# Side-chain swaps in an antibody Fv against ribosomal protein L18

The target is 50S ribosomal protein L18 from Flavobacteriales: MKGNNRNIRNMNIPRLSVFRSNKEIYVQIIDDINQITLISYSSIIEKKKNNKKMTKSEMSNIVGKKIAEKMLKLKIKKIFVDIKKYRYKGRIKILIEAIRKNGIKI

The starting antibody Fv, numbered sequentially along each chain, is: VH: QVQLQQSGAELVKPGASVKLSCKASGYTFTDFAMYWVKQRPGQGLEWIGEILLRYNKLNFNEKFKSKATLTVDKSSSTAYMQLSSLTSEDSAVYYCTRRGRDEYWGQGTLVTVSA VL: DIQMTQSPASLSVSVGETVTITCRASENVYNFLAWYQQKQGKSPQLLVYAASNLADGVPSRFSGSGSGTQYSLKINSLQSEDFGSYYCQHKDPGTLTFGGGTKLEIK

Structure prediction before any mutation:
């Protein structure tokens, strides 16, 4: 049972949840106390707002920047990162480092 | 034990306003979001809007943004929803709901708009 | 806004049967989908959250599944207390959408 790992974490700190497919990356900032999503952003949303051709790596960086900006507007300055079964490399690493670079403590 | 106690049934005339209350107990009121749901007789559920108390943020279904006003009184742990410019389309049961790992619903308040 | 299309709208079945109710989203909802049960005259009750997790106290004959845009609620060996209406729900930041509902009736 994985409940012990979740019992250790500070539930007052929002959780970043990532979903990744071959084409897209989607992030949510979740309040686990309320069981609600506070903010989300995705490569799909970015593509709708911007027709500029981008690599998947460039897109991951932009998604990370945008979600960090939205967090700061809600005065969320620290998060717990939940990358699920993904490894910390490639697009996931680029996303998380972009969030950190844009003023969020991880 | 968590409870959401809603105000009693309302019979009101078209064009009037009504203010519904939802008194919360058994938990830290300001830690949890509160949202409101409309259900017309024999119809499905419609989300009206929410207050994210931890973040002082209101979110509305655009359909209800000019119809409903959501407020709270933190000292009495009570959420309020005011419905304005009532029409027969506003006749429904209205629920308050506390979000969380466990979800709690009030018993509902029936509003009947009748000429 | 995301549209949630629920099917069937109503279903007439007997105790002991297995039923499946489906919910289709207009776009990917990333497993942020819940199922609610509403018995006549009562407030809704959460059955399933995050597509497949049973809420506390929900009998194991209920199960949720799906991904992407297609989700299902399955009720194995239907009991008499399971009749009522069922709703799927998706929640985004700033919005919440219910499906149109499925009324489950005794045959």
């Amino acid at each position: 049972m994985k409940g012990n790992n979740r019992n250790i974490r500070n539930m007052n700190i929002p959780r970043l949840s990532v979903f990744r497919s071959n084409k897209e990356i989607y992030v949510q900032i979740i309040d686990d106390i309320n069981q609600i999503t506070l903010i989300s952003y995705s490569s799909i949303i970015e593509k709708k707002k911007n027709n500029k051709k981008m690599t998947k790596s460039e897109m991951s960086n932009i998604v990370g920047k945008k979600i960090a900006e939205k967090m700061l507007k809600l005065k969320i300055k620290k998060i717990f990162v939940d990358i699920k079964k993904y490894r910390y490399k490639g697009r996931i690493k680029i996303l998380i480092e972009a969030i950190r670079k844009n003023g969020i403590k991880i | 034990q968590v409870q959401l106690q809603q105000s009693g049934a309302e019979l009101v005339k078209p064009g009037a306003s009504v203010k519904l209350s939802c008194k919360a107990s058994g938990y830290t009121f300001t830690d949890f979001a509160m949202y409101w749901v409309k259900q017309r007789p024999g119809q499905g559920l419609e989300w009206i809007g929410e207050i994210l108390l931890r973040y002082n943020k209101l979110n509305f279904n655009e359909k209800f943004k000019s119809k409903a006003t959501l407020t709270v009184d933190k000292s009495s742990s009570t959420a309020y929803m005011q419905l304005s410019s009532l029409t027969s389309e506003d006749s429904a049961v209205y629920y308050c709901t506390r979000r969380g790992r466990d979800e709690y619903w009030g018993q509902g308040t029936l509003v009947t708009v009748s000429a | 806004d995301i549209q949630m299309t629920q099917s069937p709208a109503s279903l007439s079945v007997s105790v002991g049967e297995t039923v499946t109710i489906t919910c289709r989203a207009s776009e990917n909802v990333y497993n942020f989908l819940a199922w609610y049960q509403q018995k006549q005259g009562k407030s809704p009750q959460l059955l399933v959250y995050a597509a497949s997790n049973l809420a506390d106290g929900v009998p194991s004959r209920f199960s949720g599944s799906g991904s992407g845009t297609q989700y299902s609620l399955k009720i194995n060996s239907l009991q008499s207390e399971d009749f009522g209406s069922y709703y799927c729900q998706h929640k985004d930041p700033g919005t919440l959408t219910f499906g149109g509902g499925t009324k489950l009736e005794i045959k």

All structures and binding effects described here come from computation rather than measurement.

## 1. Light-chain Tyr30 and Phe32

The first design swaps light-chain Tyr30 to Trp and Phe32 to Leu in CDR-L1, where the original rings lie against target strand residues Tyr26 and Gln28, respectively. It scores about level with the starting Fv, which remains the working design. Trp30 still meets Tyr26, while Leu32 only grazes target Gln28 and Thr37, suggesting that the ring at position 32 contributes little.

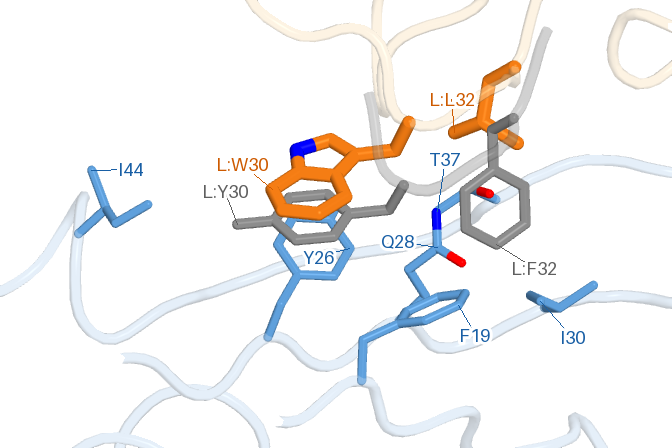
Light-chain Tyr30 to Trp and Phe32 to Leu near target Tyr26 and Gln28, with old side chains gray, new ones orange and target residues blue. In every panel, a dashed line is a polar contact in that particular model; some don't hold up in repeat predictions, and the text doesn't count them.

## 2. Heavy-chain Phe32 and light-chain Lys91

Heavy-chain Phe32 to Tyr alters a CDR-H1 ring touching target Ile33 and Asn34, and light-chain Lys91 to Glu reverses a CDR-L3 charge resting against target Ile36. Predicted binding is essentially unchanged, and neither swap is kept. Tyr32 retains Ile33 and Glu91 retains Ile36, a contact that probably relies on side-chain carbons more than on charge.

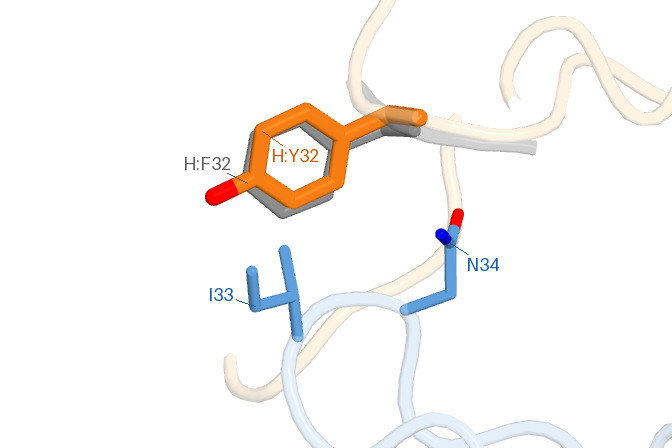
Heavy-chain Phe32 to Tyr beside target Ile33 and Asn34.

## 3. Heavy-chain Arg99

A single swap, heavy-chain Arg99 to Ala, shortens a CDR-H3 residue that leans on target Ile36. It is predicted to stabilize the complex and enters the working design. Ala99 only brushes target Asn34, and light-chain Lys91 also loses its close contact with Ile36, so the contacts do not explain the gain. Possibly a long, charged side chain is costly to accommodate beside hydrophobic Ile36.

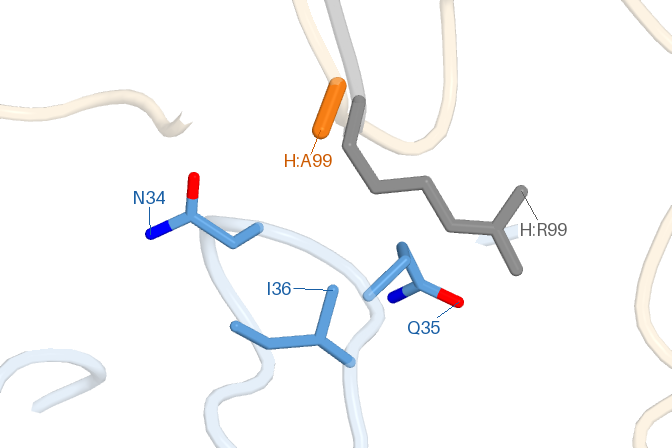
Heavy-chain Arg99 to Ala near target Asn34, Gln35 and Ile36.

## 4. Heavy-chain Arg54 and Gly100

This design combines heavy-chain Arg54 to Phe and Gly100 to Ser. In CDR-H2, Arg54 hydrogen-bonds to target Asn12 and forms a salt bridge with target Asp31; in CDR-H3, Gly100 shares a backbone-to-backbone hydrogen bond with target Asn34. The pair scores far below the working design and is discarded. No reliable bound arrangement emerges. Phenylalanine cannot replace arginine's charge or hydrogen bonds, a plausible cause, though Ser100 may share the blame.

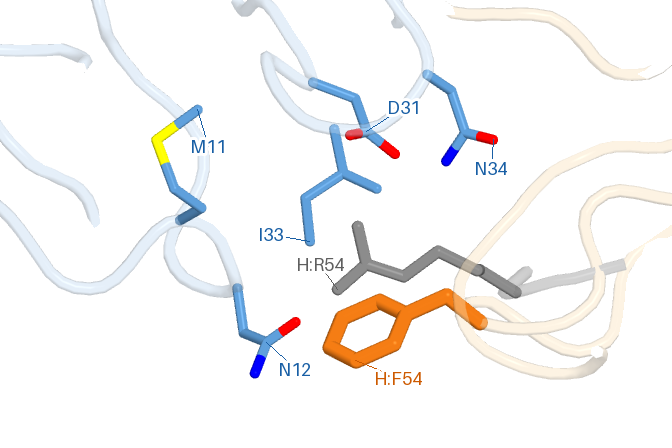
Heavy-chain Arg54 to Phe near target Asn12 and Asp31.

## 5. Heavy-chain Asp31 and Gly100

Heavy-chain Gly100 to Ser now accompanies heavy-chain Asp31 to Ser in CDR-H1. Both original residues make backbone hydrogen bonds with target Asn34. The swaps are predicted to weaken binding and are dropped. The Fv's placement is too uncertain to assign new contacts, but the recurrence of Ser100 makes it a suspect.

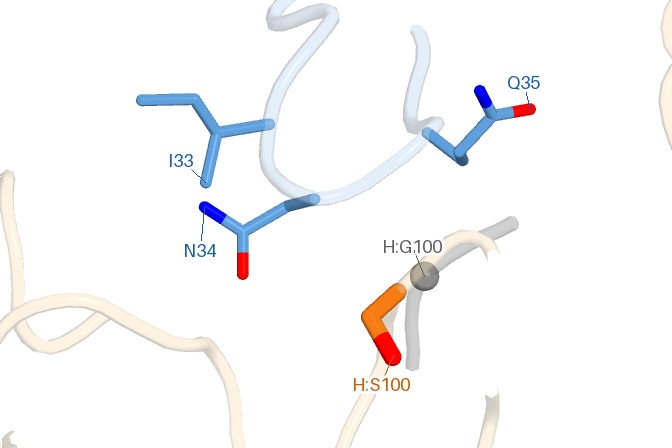
Heavy-chain Gly100 to Ser beside target Ile33, Asn34 and Gln35.

## 6. Heavy-chain Gly100 and light-chain Lys91

Here heavy-chain Gly100 to Ser, at the backbone link to target Asn34, joins light-chain Lys91 to Arg, where the lysine only skims target Gln35 and Ile36. The result scores below the working design, which stands. Ser100 preserves the backbone bond and Arg91 settles against Ile36, so no lost contact explains the decline. Every design carrying Ser100 falls behind, which suggests that the loop prefers glycine's conformational freedom, although the swap is never isolated.

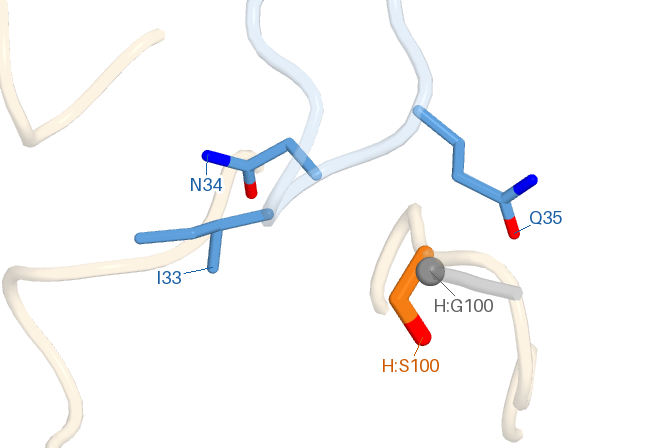
Target Ile33, Asn34 and Gln35 around heavy-chain Gly100 to Ser.

## 7. Heavy-chain Phe32 and light-chain Asp92

Heavy-chain Phe32 to Tyr returns, paired with light-chain Asp92 to Gly in CDR-L3. Phe32 rests on target Ile33, while Asp92 scarcely reaches target Thr37. Together they are predicted to strengthen binding, and both are carried forward. Their contacts stay the same, and light-chain Pro93 loses target Leu38, leaving the gain unexplained. Since Tyr32 brings no evident benefit in design 2, removing a charge or loosening CDR-L3 may matter, but the backgrounds differ and neither swap can claim the credit.

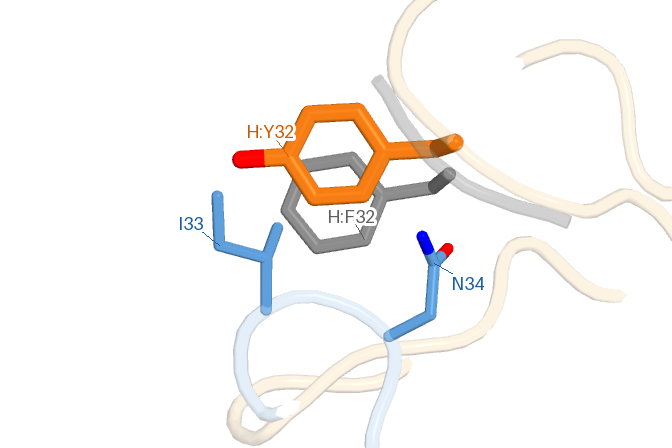
Heavy-chain Phe32 to Tyr next to target Ile33 and Asn34.

## 8. Light-chain Phe32

Light-chain Phe32 to Val removes a ring that now lies against target Ile30. The swap makes no appreciable difference to predicted binding and is not retained. Val32 makes only glancing contact with target Gln28 and Thr37. As with leucine, a smaller nonpolar residue seems to serve about as well as the ring.

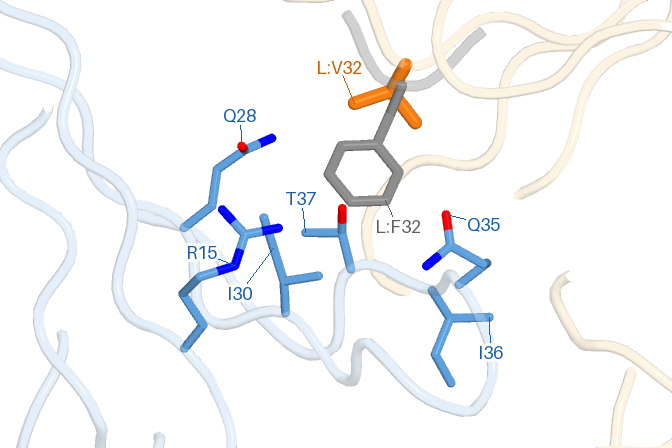
Light-chain Phe32 to Val near target Gln28, Ile30 and Thr37.

## 9. Heavy-chain Ala33 and light-chain Pro93

The swaps are heavy-chain Ala33 to Gln in CDR-H1 and light-chain Pro93 to Trp in CDR-L3. Ala33 makes a backbone hydrogen bond to target Asn34, and Pro93 sits against target Thr37 and Ile39. The combination is predicted to destabilize the complex severely and is set aside. The bound geometry cannot be modelled with confidence. Both replacements add bulk, so crowding at either site is plausible.

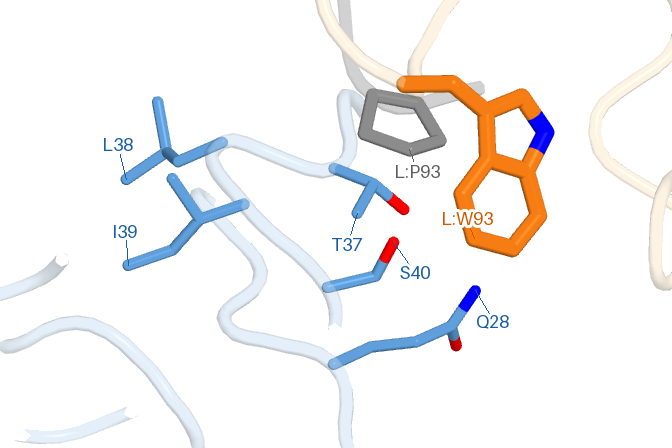
Light-chain Pro93 to Trp along target Thr37, Leu38, Ile39 and Ser40.

## 10. Heavy-chain Asp31 and light-chain Phe32

Heavy-chain Asp31 to Leu changes a residue whose backbone bonds to target Asn34, and light-chain Phe32 to Asn replaces the ring touching target Ile30. This design scores above the working design and takes its place.

Leu31 keeps the backbone bond. Asn32 hydrogen-bonds to target Gln28 and Thr37, and light-chain Lys91 gains a backbone hydrogen bond to Thr37. An amide can pair with these polar strand residues as phenylalanine, leucine and valine cannot. That is a likely source of the gain, though Leu31 may also contribute.

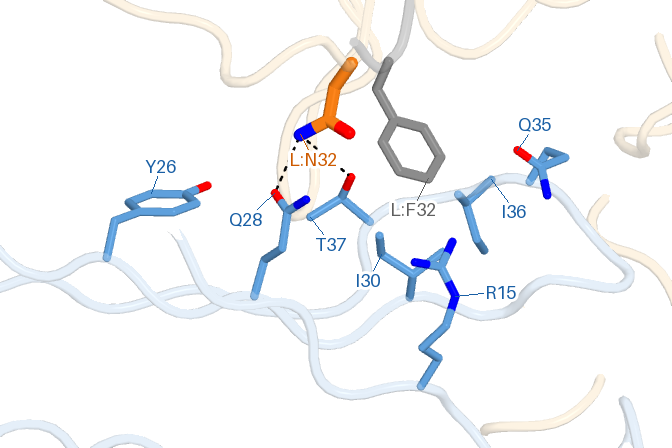
Light-chain Phe32 to Asn among target Gln28, Ile30 and Thr37.

## 11. Heavy-chain Arg101 and light-chain Lys91

Heavy-chain Arg101 to Gln alters a CDR-H3 residue lying along target Gln35, while light-chain Lys91 to Thr alters the one whose backbone bonds to target Thr37. Binding is predicted to weaken greatly, and both swaps are rejected. Gln101 still meets Gln35, but Thr91 loses the hydrogen bond and hardly contacts Thr37. The branched threonine may shift the backbone, or the loss of positive charge may matter.

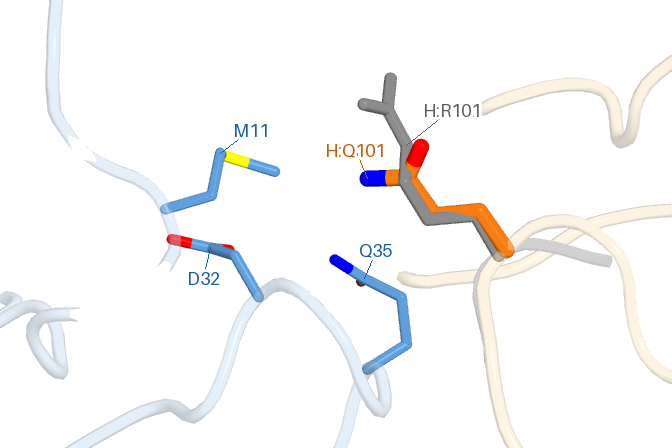
Heavy-chain Arg101 to Gln near target Met11, Asp32 and Gln35.

## 12. Heavy-chain Tyr55 and light-chain Tyr30

This design swaps heavy-chain Tyr55 to Leu and light-chain Tyr30 to Phe. Tyr55, in CDR-H2, hydrogen-bonds to target Asp31 and nestles against it, Leu38 and Ile76; Tyr30 contacts target Phe19 and Tyr26. The design scores far below the working one and goes no further.

Phe30 keeps its aromatic partners, whereas Leu55 loses the hydrogen bond and merely grazes target Leu38 and Leu74. Light-chain Tyr49, in the framework, also loses target Gln35, and light-chain Lys91 loses its bond to target Thr37. The likelier cause is the removal of Tyr55, whose ring and hydroxyl suit a hydrophobic patch bordered by an acid.

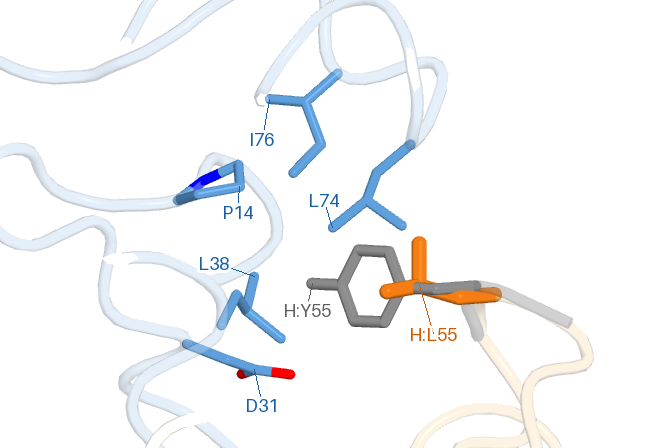
Heavy-chain Tyr55 to Leu near target Asp31, Leu38, Leu74 and Ile76.

## 13. Heavy-chain Asn56 and light-chain Pro93

Heavy-chain Asn56 to Asp changes a CDR-H2 residue with no persistent target contact, and light-chain Pro93 to Ala trims one touching target Thr37 and Ile39. Predicted stability holds about steady, and the working design is unchanged. Asp56 remains unengaged, while Ala93 keeps Ile39. A small nonpolar side chain apparently suffices at position 93.

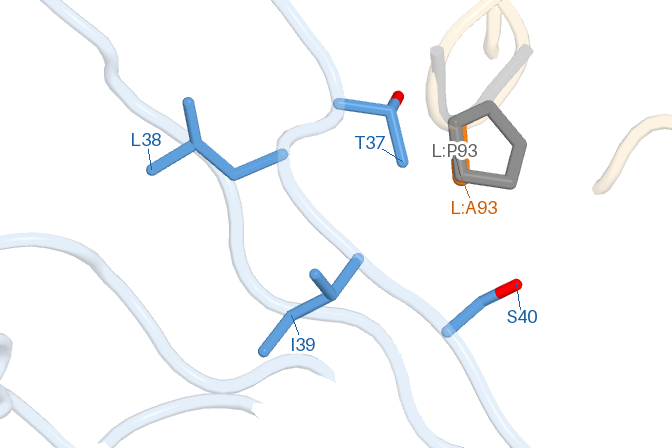
Light-chain Pro93 to Ala beside target Thr37 and Ile39.

## 14. Heavy-chain Tyr32 and Tyr55

Heavy-chain Tyr32 to Val and Tyr55 to Arg replace, respectively, the ring on target Ile33 and the ring engaging target Asp31, Leu38 and Ile76. They are predicted to destabilize the complex sharply, and neither is kept. The model gives no dependable placement for the Fv. Arginine could in principle pair with target Asp31, but probably suits the hydrophobic neighbors poorly, and valine may be too short to cover Ile33.

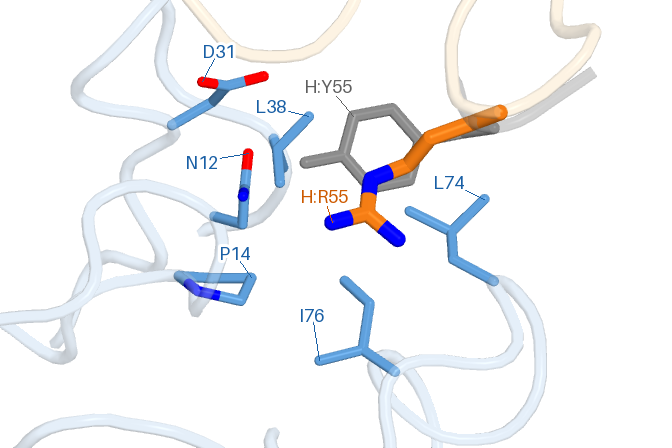
Heavy-chain Tyr55 to Arg near target Asp31, Leu38 and Ile76.

## 15. Heavy-chain Tyr32 and Gly100

Next come heavy-chain Tyr32 to Trp, at the contact with target Ile33, and heavy-chain Gly100 to Phe, at the backbone bond with target Asn34. Scoring far below the working design, this pair is discarded. Trp32 touches Ile33 and Asn34, but Phe100 loses the backbone bond and only skims the target. Light-chain Asn32 and Lys91 lose their bonds to target Thr37, and light-chain Tyr49 leaves target Gln35. The added bulk probably displaces the Fv, consistent with a preference for glycine at position 100.

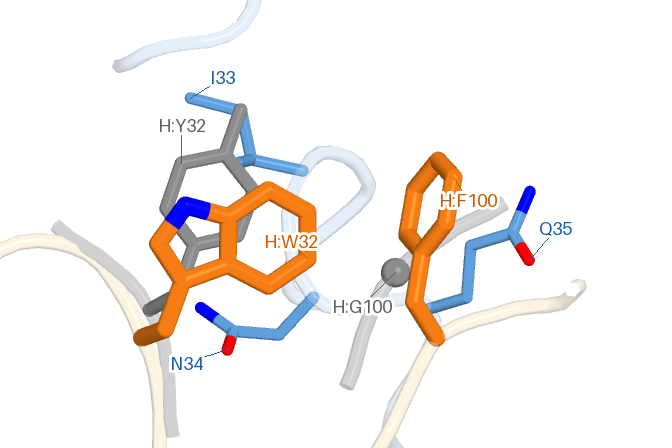
Heavy-chain Gly100 to Phe and Tyr32 to Trp around target Ile33, Asn34 and Gln35.

## 16. Heavy-chain Ala33 and light-chain Leu96

Heavy-chain Ala33 to Asn, at a backbone bond to target Asn34, is paired with light-chain Leu96 to Tyr, at a CDR-L3 position without lasting target contact. The design roughly ties with the working one and is not adopted. Asn33 keeps the bond and Tyr96 brushes target Ile36. Heavy-chain Tyr55 loses its packing against target Asp31, and light-chain Lys91 its bond to target Thr37, so these contacts seem either dispensable or compensated here.

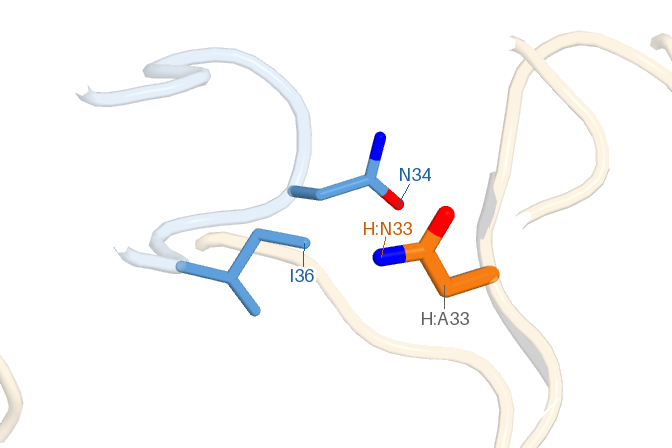
Heavy-chain Ala33 to Asn near target Asn34 and Ile36.

## 17. Heavy-chain Ala99 and Arg101

Heavy-chain Ala99 to Asn and Arg101 to Tyr change CDR-H3 residues that now rest against target Asn34 and Gln35, respectively. The swaps are predicted to weaken binding and are left out. Both local contacts survive, but light-chain Asn32 and Lys91 lose their bonds to target Thr37, and light-chain Tyr49 loses Gln35. Reshaping CDR-H3 may therefore disturb how the light chain sits on the target.

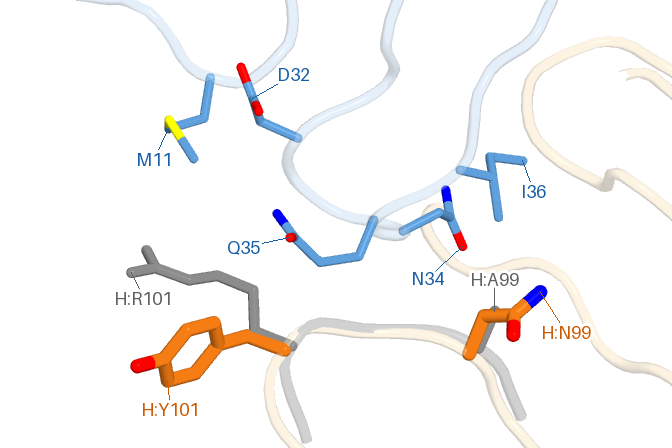
Heavy-chain Arg101 to Tyr and Ala99 to Asn near target Asp32, Asn34 and Gln35.

## The final design and what the target favors

The best design overall is design 10, which scores far above the start and has a confidently predicted interface. It carries heavy-chain Asp31 to Leu, Phe32 to Tyr and Arg99 to Ala, with light-chain Phe32 to Asn and Asp92 to Gly.

Its sequence is: VH: QVQLQQSGAELVKPGASVKLSCKASGYTFTLYAMYWVKQRPGQGLEWIGEILLRYNKLNFNEKFKSKATLTVDKSSSTAYMQLSSLTSEDSAVYYCTRAGRDEYWGQGTLVTVSA VL: DIQMTQSPASLSVSVGETVTITCRASENVYNNLAWYQQKQGKSPQLLVYAASNLADGVPSRFSGSGSGTQYSLKINSLQSEDFGSYYCQHKGPGTLTFGGGTKLEIK

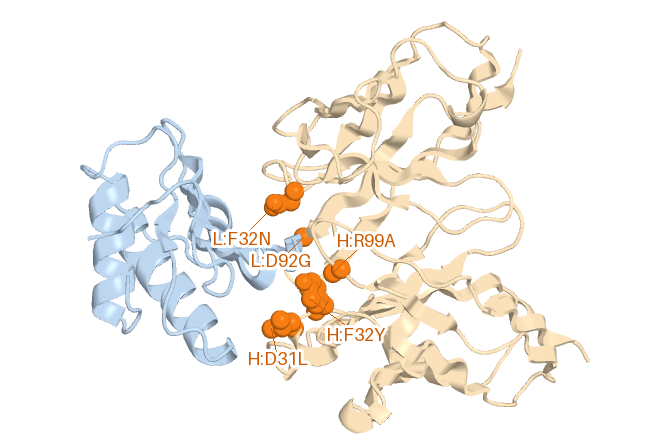
The final complex, with the target pale blue, the binder pale orange and side chains that differ from the start as orange spheres.

The predictions favor a binder that holds target Asn34 through backbone hydrogen bonds from heavy-chain positions 31, 33 and 100, with an aromatic ring at heavy-chain 32 against target Ile33. This close approach appears to suit small residues, namely heavy-chain Ala99 and Gly100. Around target Asp31, the predictions favor heavy-chain Arg54 for its salt bridge and Tyr55 for its hydrogen bond and hydrophobic contacts. On the light chain, they favor an aromatic residue at 30 against target Phe19 and Tyr26, an amide at 32 facing target Gln28 and Thr37, and a compact residue at 93 against target Ile39.

Only the benefit of heavy-chain Ala99 is isolated by a single swap, so the other preferences are inferences. With that caution, the predictions argue against enlarging heavy-chain Ala99 or Gly100, replacing heavy-chain Arg54, Tyr55 or Arg101, and placing threonine at light-chain 91 or a bulky ring at light-chain 93.